Point mutations in a nanobody against a Mesotoga Nudix hydrolase domain

A helical glutamate marks the site addressed here on a Nudix hydrolase domain-containing protein from Mesotoga. Its helix also presents a histidine, an arginine and a phenylalanine, with strands and acidic loops nearby.

Target sequence: MKVEFYERCQIEDKKLMYAVVVSNYRGSWLFVRHKARTTWEIPGGRREYDEPIIETAHRELFEETGALKYVLTEVCDYSVTGDSPDYGRVYFAEIAELGQLPSFEIAARTLSTNLPDQMTYPDIQSQIFEKVLAIRERGHLF

Starting nanobody: QVQLVESGGGLVQAEGSLRLSCLVSGDPFYAFLMGWYRQAPGKQREFVARIFINGDTDYADSVRGRFTISKDNSKKTLYLQMGSLQPEDTAVYYCRLSGKKTYWGQGTQVTVSS

This is the structural model for those sequences.
């Protein structure tokens, strides 16, 4: 599978199916584990209803991490190639306050200095994480 | 069960101001993305303003700079402060909460006379 990246907000909102929220809490990266899985993933999820993708990002960040105070920044867009490419928007969350983990789809959250060893979608999510780190190192957006 | 009660609508002259309130009863107020929508006669319901869980706000271009959305977690109340009102702002205004489920209020009428 090929992951392609696009400049921040280049893809039309209506085409975006996923929001991915690369999250930092007090210098550590935040990952989540779904109840049905043994692997870790970047917080995020699928757009629902007629919501704009920014609503998906805020909703999924709360539902999966319990974050209450944070700054959310749009980083880039991505696609995964195929017959019908899926588009997503990558956000960065600088989290100041984590609340209680909500009782939804997530079994656990973890803080890590780097990517966890066991990722659910290791090829796709490692590329997204590395892209966010590279953009952050430039220091212009977040 | 979540319930929404809007208030603060009414008749106001052009250039006037109104403050709408949406009292939320039920489970945790802080966990909702909240917003205001409006529907004028014969038109589709349209977005007006939203406030995210982290307090960030977003506005329709037609109201940006004139309307302010805010919330008070202790009072479980969402607000819309509407200033510089024009006849085109005449509509039924709806409170919307989005989270695990989406909830709508029954609406409050705002009428702006010329």
């Amino acid at each position: 599978m090929k992951v392609e990246f696009y400049e921040r907000c280049q893809i039309e909102d209506k085409k975006l199916m996923y929001a991915v929220v690369v999250s930092n809490y007090r210098g550590s990266w935040l990952f989540v584990r779904h109840k049905a899985r043994t692997t870790w993933e970047i917080p995020g999820g699928r757009r629902e209803y007629d919501e704009p993708i920014i609503e998906t990002a805020h909703r999924e960040l709360f539902e999966e991490t319990g974050a209450l105070k944070y700054v959310l920044t749009e980083v880039c867009d991505y696609s995964v190639t195929g017959d019908s490419p899926d588009y997503g928007r990558v956000y960065f969350a600088e989290i100041a306050e984590l609340g209680q983990l909500p009782s939804f789809e997530i079994a656990a959250r973890t803080l890590s200095t780097n990517l966890p060893d066991q990722m659910t979608y290791p090829d796709i999510q490692s590329q997204i994480f590395e892209k966010v780190l590279a953009i952050r190192e430039r220091g212009h957006l977040f | 069960q979540v319930q929404l009660v809007e208030s603060g609508g009414g008749l106001v002259q052009a250039e006037g101001s109104l403050r709408l309130s949406c009292l939320v009863s039920g489970d945790p107020f802080y966990a909702f993305l909240m917003g205001w929508y409006r529907q004028a006669p014969g038109k589709q319901r349209e977005f007006v303003a939203r406030i995210f869980i982290n307090g960030d706000t977003d506005y329709a271009d037609s109201v940006r700079g004139r309307f302010t959305i805010s919330k008070d977690n202790s009072k479980k109340t969402l607000y819309l402060q509407m200033g510089s009102l024009q006849p085109e702002d005449t509509a039924v205004y709806y409170c919307r909460l989005s989270g695990k489920k989406t909830y709508w209020g029954q609406g409050t009428q705002v009428t702006v006379s010329s």

Numbering is sequential along each chain and follows no antibody scheme. All structures and effects on binding are computational predictions, not measurements. Each step mutates the parent, meaning the best design so far, and is compared with it.

In step 1, Arg96Ala likely disfavors complex formation, and strongly so. In the parent, this CDR3 arginine forms a salt bridge with the helical glutamate, target Glu55. Alanine has neither the charge nor the reach to do so, and the variant cannot be placed reliably on the target.

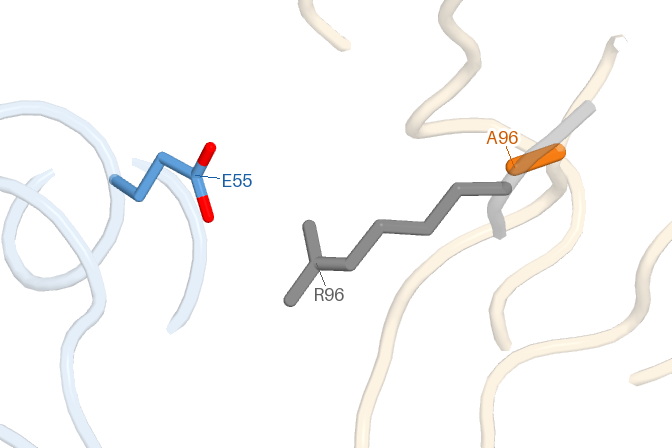
Arg96Ala and target Glu55, with the old side chain gray, the new one orange and target residues blue, as in all close-ups. Dashes in these pictures mark polar contacts in a single prediction; the text counts only contacts that most of the models share.

Following Asp56Gly in step 2, predicted binding is reduced. This CDR2 aspartate only grazes target His58, yet the glycine variant has no well-defined binding mode. So marginal a contact does not explain the result, though glycine may loosen the loop.

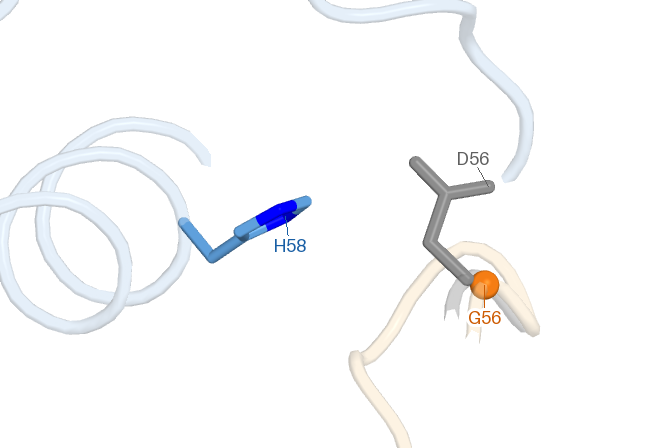
Asp56Gly and target His58.

Step 3 introduces Asn54Ser, which is expected to weaken the interaction greatly. Asn54 of CDR2 packs against Tyr70 on a target strand and hydrogen bonds to its backbone. Serine is also polar but may be too short to reach, and the variant's placement is uncertain.

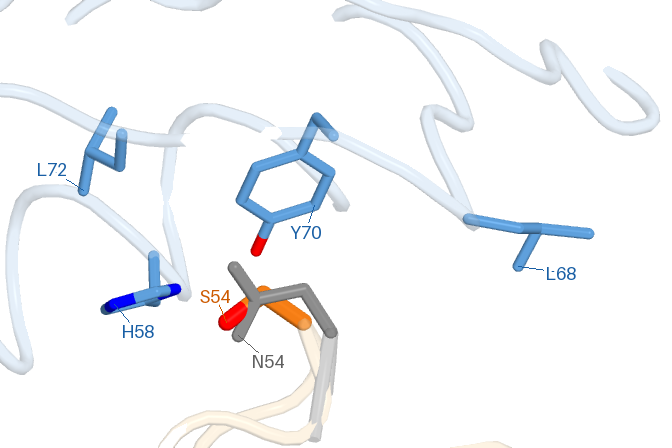
Asn54Ser, superimposed on the parent's pose, with target His58, Leu68, Tyr70 and Leu72.

Compared with the parent, Arg50Leu in step 4 is predicted to be far worse. Arg50 of CDR2 lies against target Pro52 and Glu55 and forms a salt bridge with the latter. Leucine offers no partner for the carboxylate, a plausible reason why no dependable complex emerges.

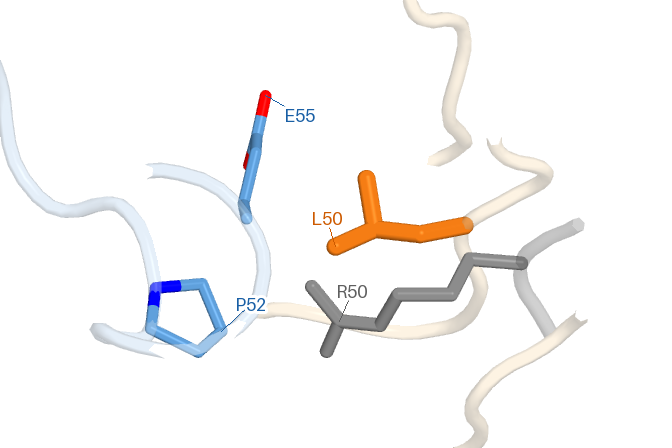
Arg50Leu with target Pro52 and Glu55.

In step 5, Leu33Ile likely gives a large gain in complex formation. Leu33 of CDR1 rests on target Glu55, while isoleucine touches both Glu55 and Arg59. The two side chains are equally large and both nonpolar, so branching nearer the backbone may simply fit this helix face better. The variant becomes the parent.

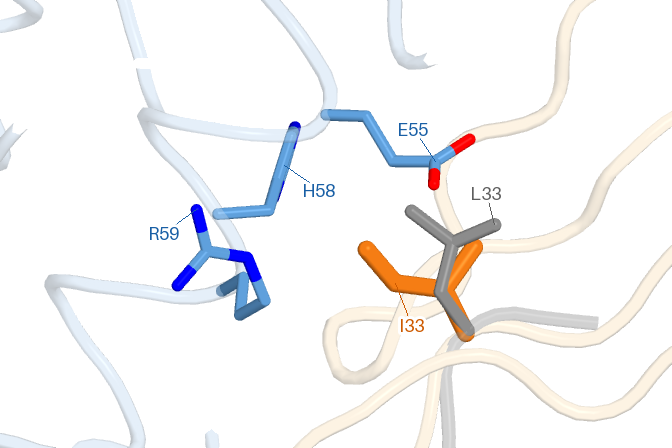
Leu33Ile with target Glu55, His58 and Arg59.

Following Ile33Lys in step 6, modelled binding falls sharply. Isoleucine's packing against target Glu55 and Arg59 gives way to an unresolved pose. Lysine might seem suited to the glutamate, but it probably packs poorly here and could be repelled by Arg59.

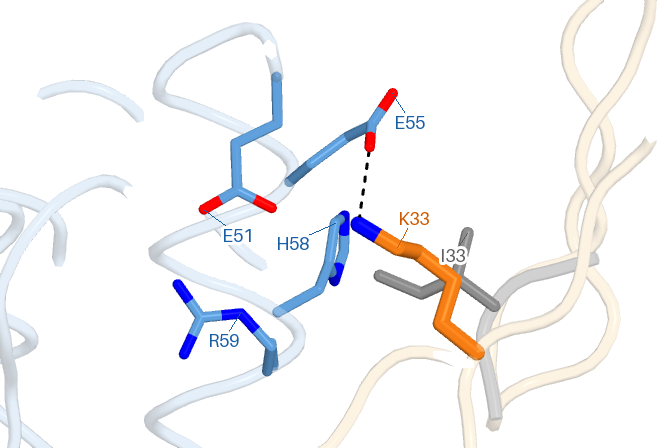
Ile33Lys with target Glu51, Glu55, His58 and Arg59.

The mutation in step 7, Asn54Tyr, is predicted to weaken the interaction severely. A bulky ring replaces the amide that bonds to the backbone of target Tyr70, and no trustworthy pose results. With both a smaller and a larger residue faring badly, the position appears to need asparagine's length and hydrogen-bonding geometry.

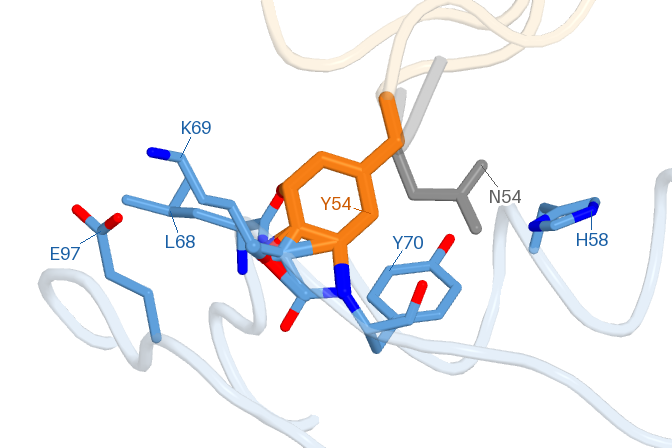
Asn54Tyr with target His58, Leu68, Lys69, Tyr70 and Glu97.

In step 8, Arg50Phe is computed to be much poorer than the parent. The arginine contacts target Pro52 and pairs with Glu55. An aromatic ring could in principle cover a proline, but it cannot replace the ion pair, and the binding mode becomes uncertain.

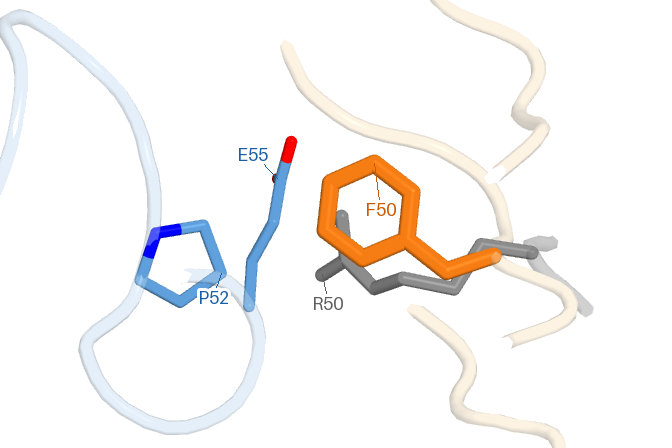
Arg50Phe with target Pro52 and Glu55.

In step 9, Ile33Arg likely disfavors complex formation by a wide margin. Where isoleucine sits against target Glu55 and Arg59, arginine yields no settled arrangement. As with lysine, a long cationic chain seems a poor substitute for compact nonpolar packing.

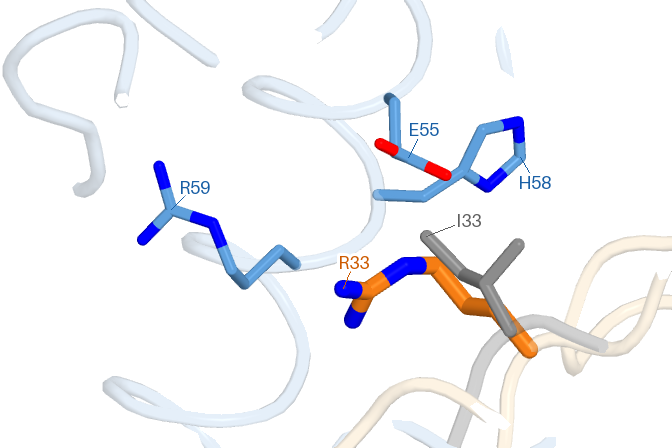
Ile33Arg with target Glu55, His58 and Arg59.

Following Phe52Ile in step 10, predicted binding is greatly reduced. The CDR2 phenylalanine lies across Ile54, Glu55 and His58 of the target helix. Isoleucine keeps the hydrophobicity but lacks the broad, flat face, which may be why the variant cannot be positioned with confidence.

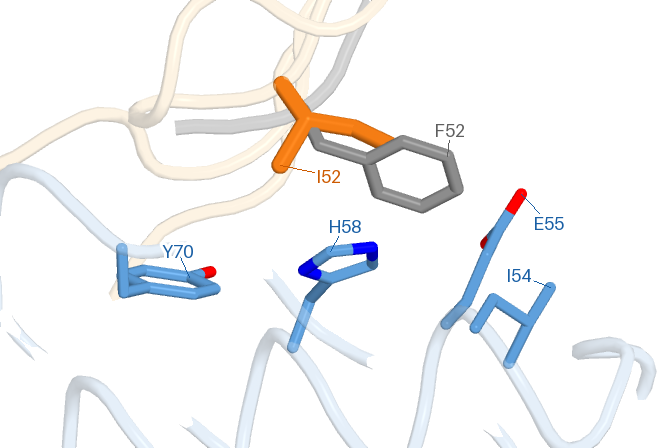
Phe52Ile with target Ile54, Glu55, His58 and Tyr70.

Step 11 brings Arg96Asp, which is expected to weaken the interaction drastically. The salt bridge to target Glu55 is lost, the nanobody adopts a different pose, and Asp96 makes no consistent contact with the target. Together with the alanine result, this suggests that the acidic surface needs a positive charge here.

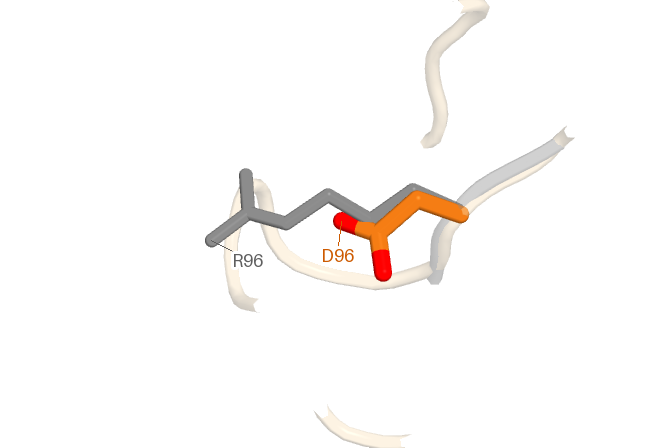
Arg96Asp, with the parent superimposed on the variant's pose and no target residue near enough to be drawn.

Against the parent, Ala31Asp in step 12 is predicted to fare far worse. Both residues at this CDR1 position pack against target Phe62, so no lost contact accounts for the difference. A likely cost is partly desolvating a carboxylate against an aromatic ring, where a methyl group sits comfortably.

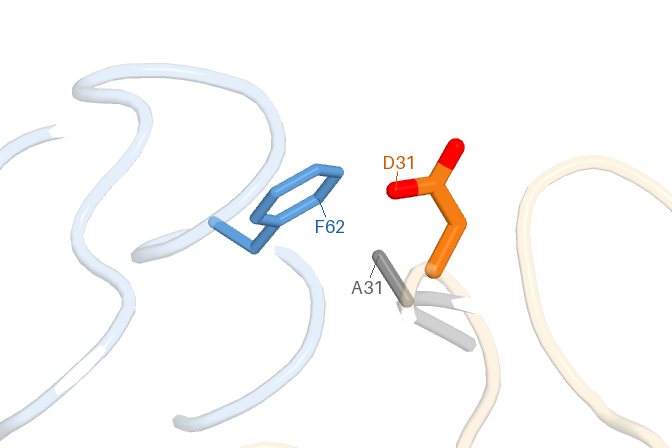
Ala31Asp and target Phe62.

In step 13, Phe52Lys likely impairs complex formation severely. The ring that covers target Ile54, Glu55 and His58 becomes a slender, charged chain, and the pose is no longer reliable. Neither lysine nor isoleucine stands in for phenylalanine, pointing to a need for its aromatic surface.

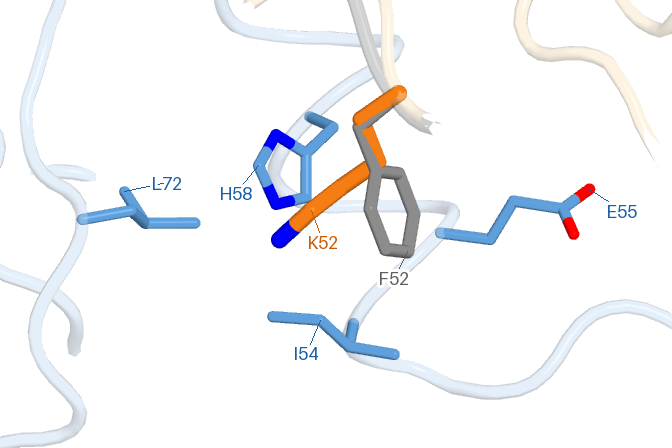
Phe52Lys, superimposed on the parent's pose, with target Ile54, Glu55, His58 and Leu72.

Following Lys100Leu in step 14, modelled binding is reduced. In the parent, Lys100 of CDR3 packs against Phe104 in a target loop and forms a salt bridge with Glu105. Leucine keeps the Phe104 contact and also touches Glu63, but this apparently does not repay the lost charge pairing.

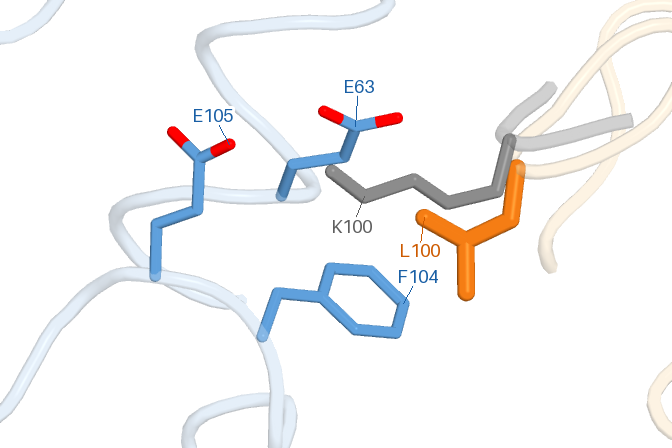
Lys100Leu with target Glu63, Phe104 and Glu105.

At the same position, Lys100Arg in step 15 is predicted to strengthen the interaction. Arginine retains lysine's contact with target Phe104 and its salt bridge with Glu105, while adding packing and a salt bridge with Glu63. Its longer reach and broad guanidinium group probably let it span these carboxylates. The mutation is carried forward.

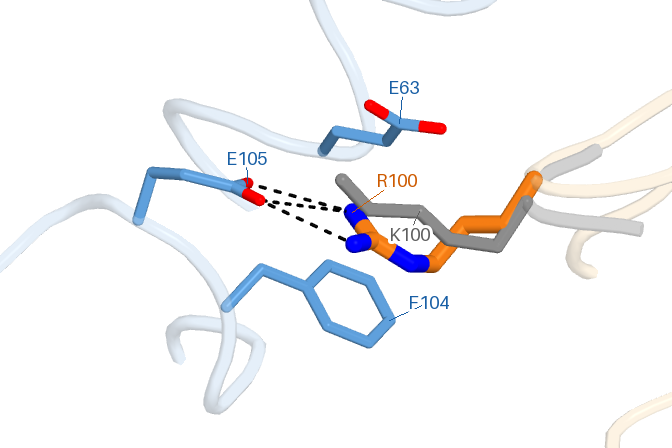
Lys100Arg with target Glu63, Phe104 and Glu105.

In step 16, the reversion Ile33Leu is computed to be far worse than the parent. This time leucine touches target Glu55 and Arg59 just as isoleucine does. Merely reaching Arg59 therefore cannot explain the preference for isoleucine, which may lie in finer packing or in local backbone conformation.

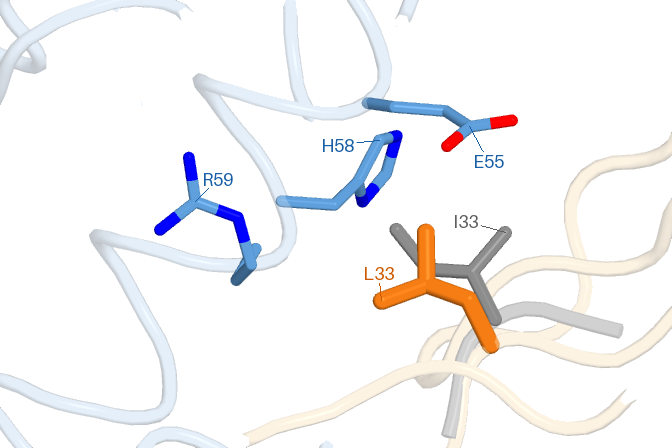
Ile33Leu with target Glu55, His58 and Arg59.

In step 17, Ser98Lys likely favors complex formation. Ser98 of CDR3 only brushes target Glu55, whereas lysine forms salt bridges with Glu48 and Asp50 in an acidic target loop and packs against Arg59. Elsewhere in the nanobody, Arg96 gains a hydrogen bond to the backbone of target Asp50, and Thr102 also bonds to that aspartate. These gains appear to outweigh the nearby like charge of Arg59, and the variant becomes the parent.

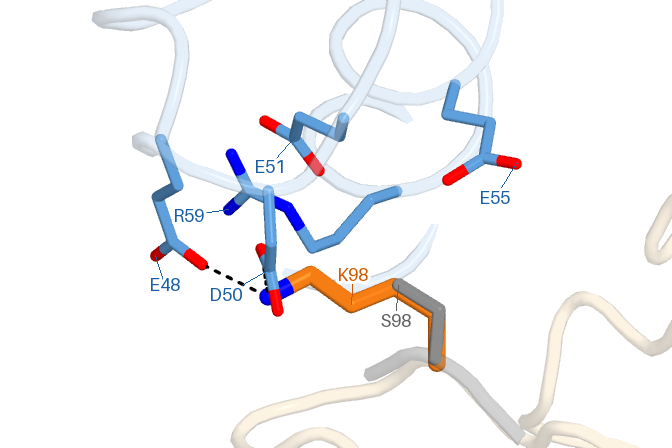
Ser98Lys with target Glu48, Asp50, Glu51, Glu55 and Arg59.

Following Arg50Met in step 18, predicted binding is much reduced. Methionine preserves arginine's packing against target Glu55 but cannot form the salt bridge. Read alongside leucine and phenylalanine, this implies that the charge matters more than filling the space.

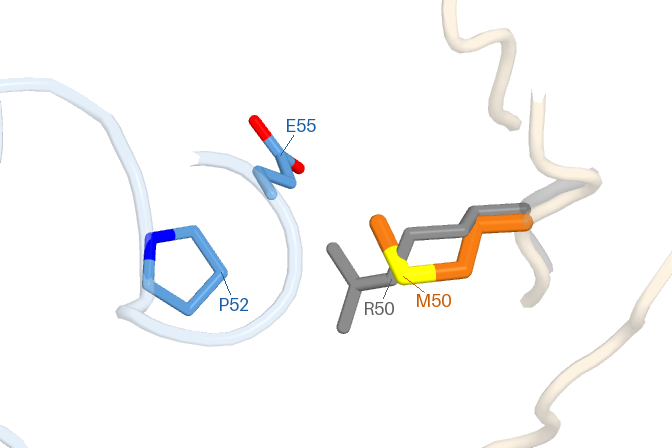
Arg50Met with target Pro52 and Glu55.

The best design overall is Leu33Ile/Ser98Lys/Lys100Arg. It is predicted to bind far better than the starting nanobody, and its interface is modelled with confidence.

Final sequence: QVQLVESGGGLVQAEGSLRLSCLVSGDPFYAFIMGWYRQAPGKQREFVARIFINGDTDYADSVRGRFTISKDNSKKTLYLQMGSLQPEDTAVYYCRLKGRKTYWGQGTQVTVSS

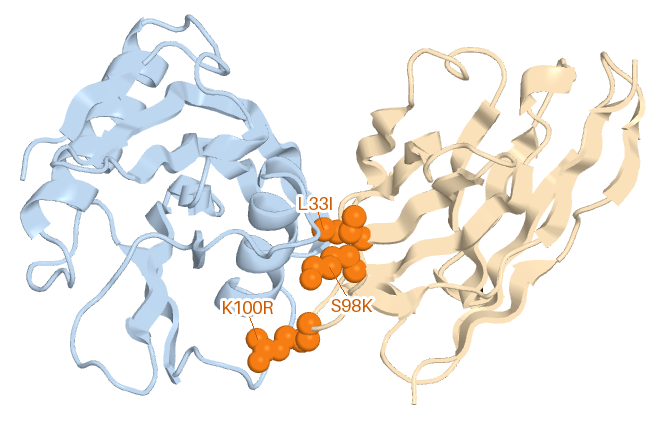
The final complex, with the target pale blue, the nanobody pale orange and side chains that differ from the start as orange spheres.

The predictions favor a binder that meets this target's carboxylates with long, positive side chains. Nanobody Arg50 and Arg96 pair with target Glu55, Lys98 engages Glu48 and Asp50, and position 100 does best as an arginine that bridges Glu63 and Glu105 while lying against Phe104.

Along the target helix, the preference is for well-fitted nonpolar shapes: isoleucine at nanobody position 33 against Glu55, His58 and Arg59, phenylalanine at 52 over Ile54, Glu55 and His58, and alanine at 31 against Phe62. Nanobody Tyr30 and Ile53 also contact Phe62 but are untested. Asn54 is favored for its hydrogen bond to the backbone of target Tyr70, and Asp56 is preferred to glycine for reasons that remain unclear.

In the binder, the predictions argue against removing the positive charge at 50, 96 or 100, placing a charge at 31, 33 or 52, or resizing the side chain at 54. They also disfavor seemingly mild hydrophobic swaps, whether leucine at 33 or isoleucine at 52.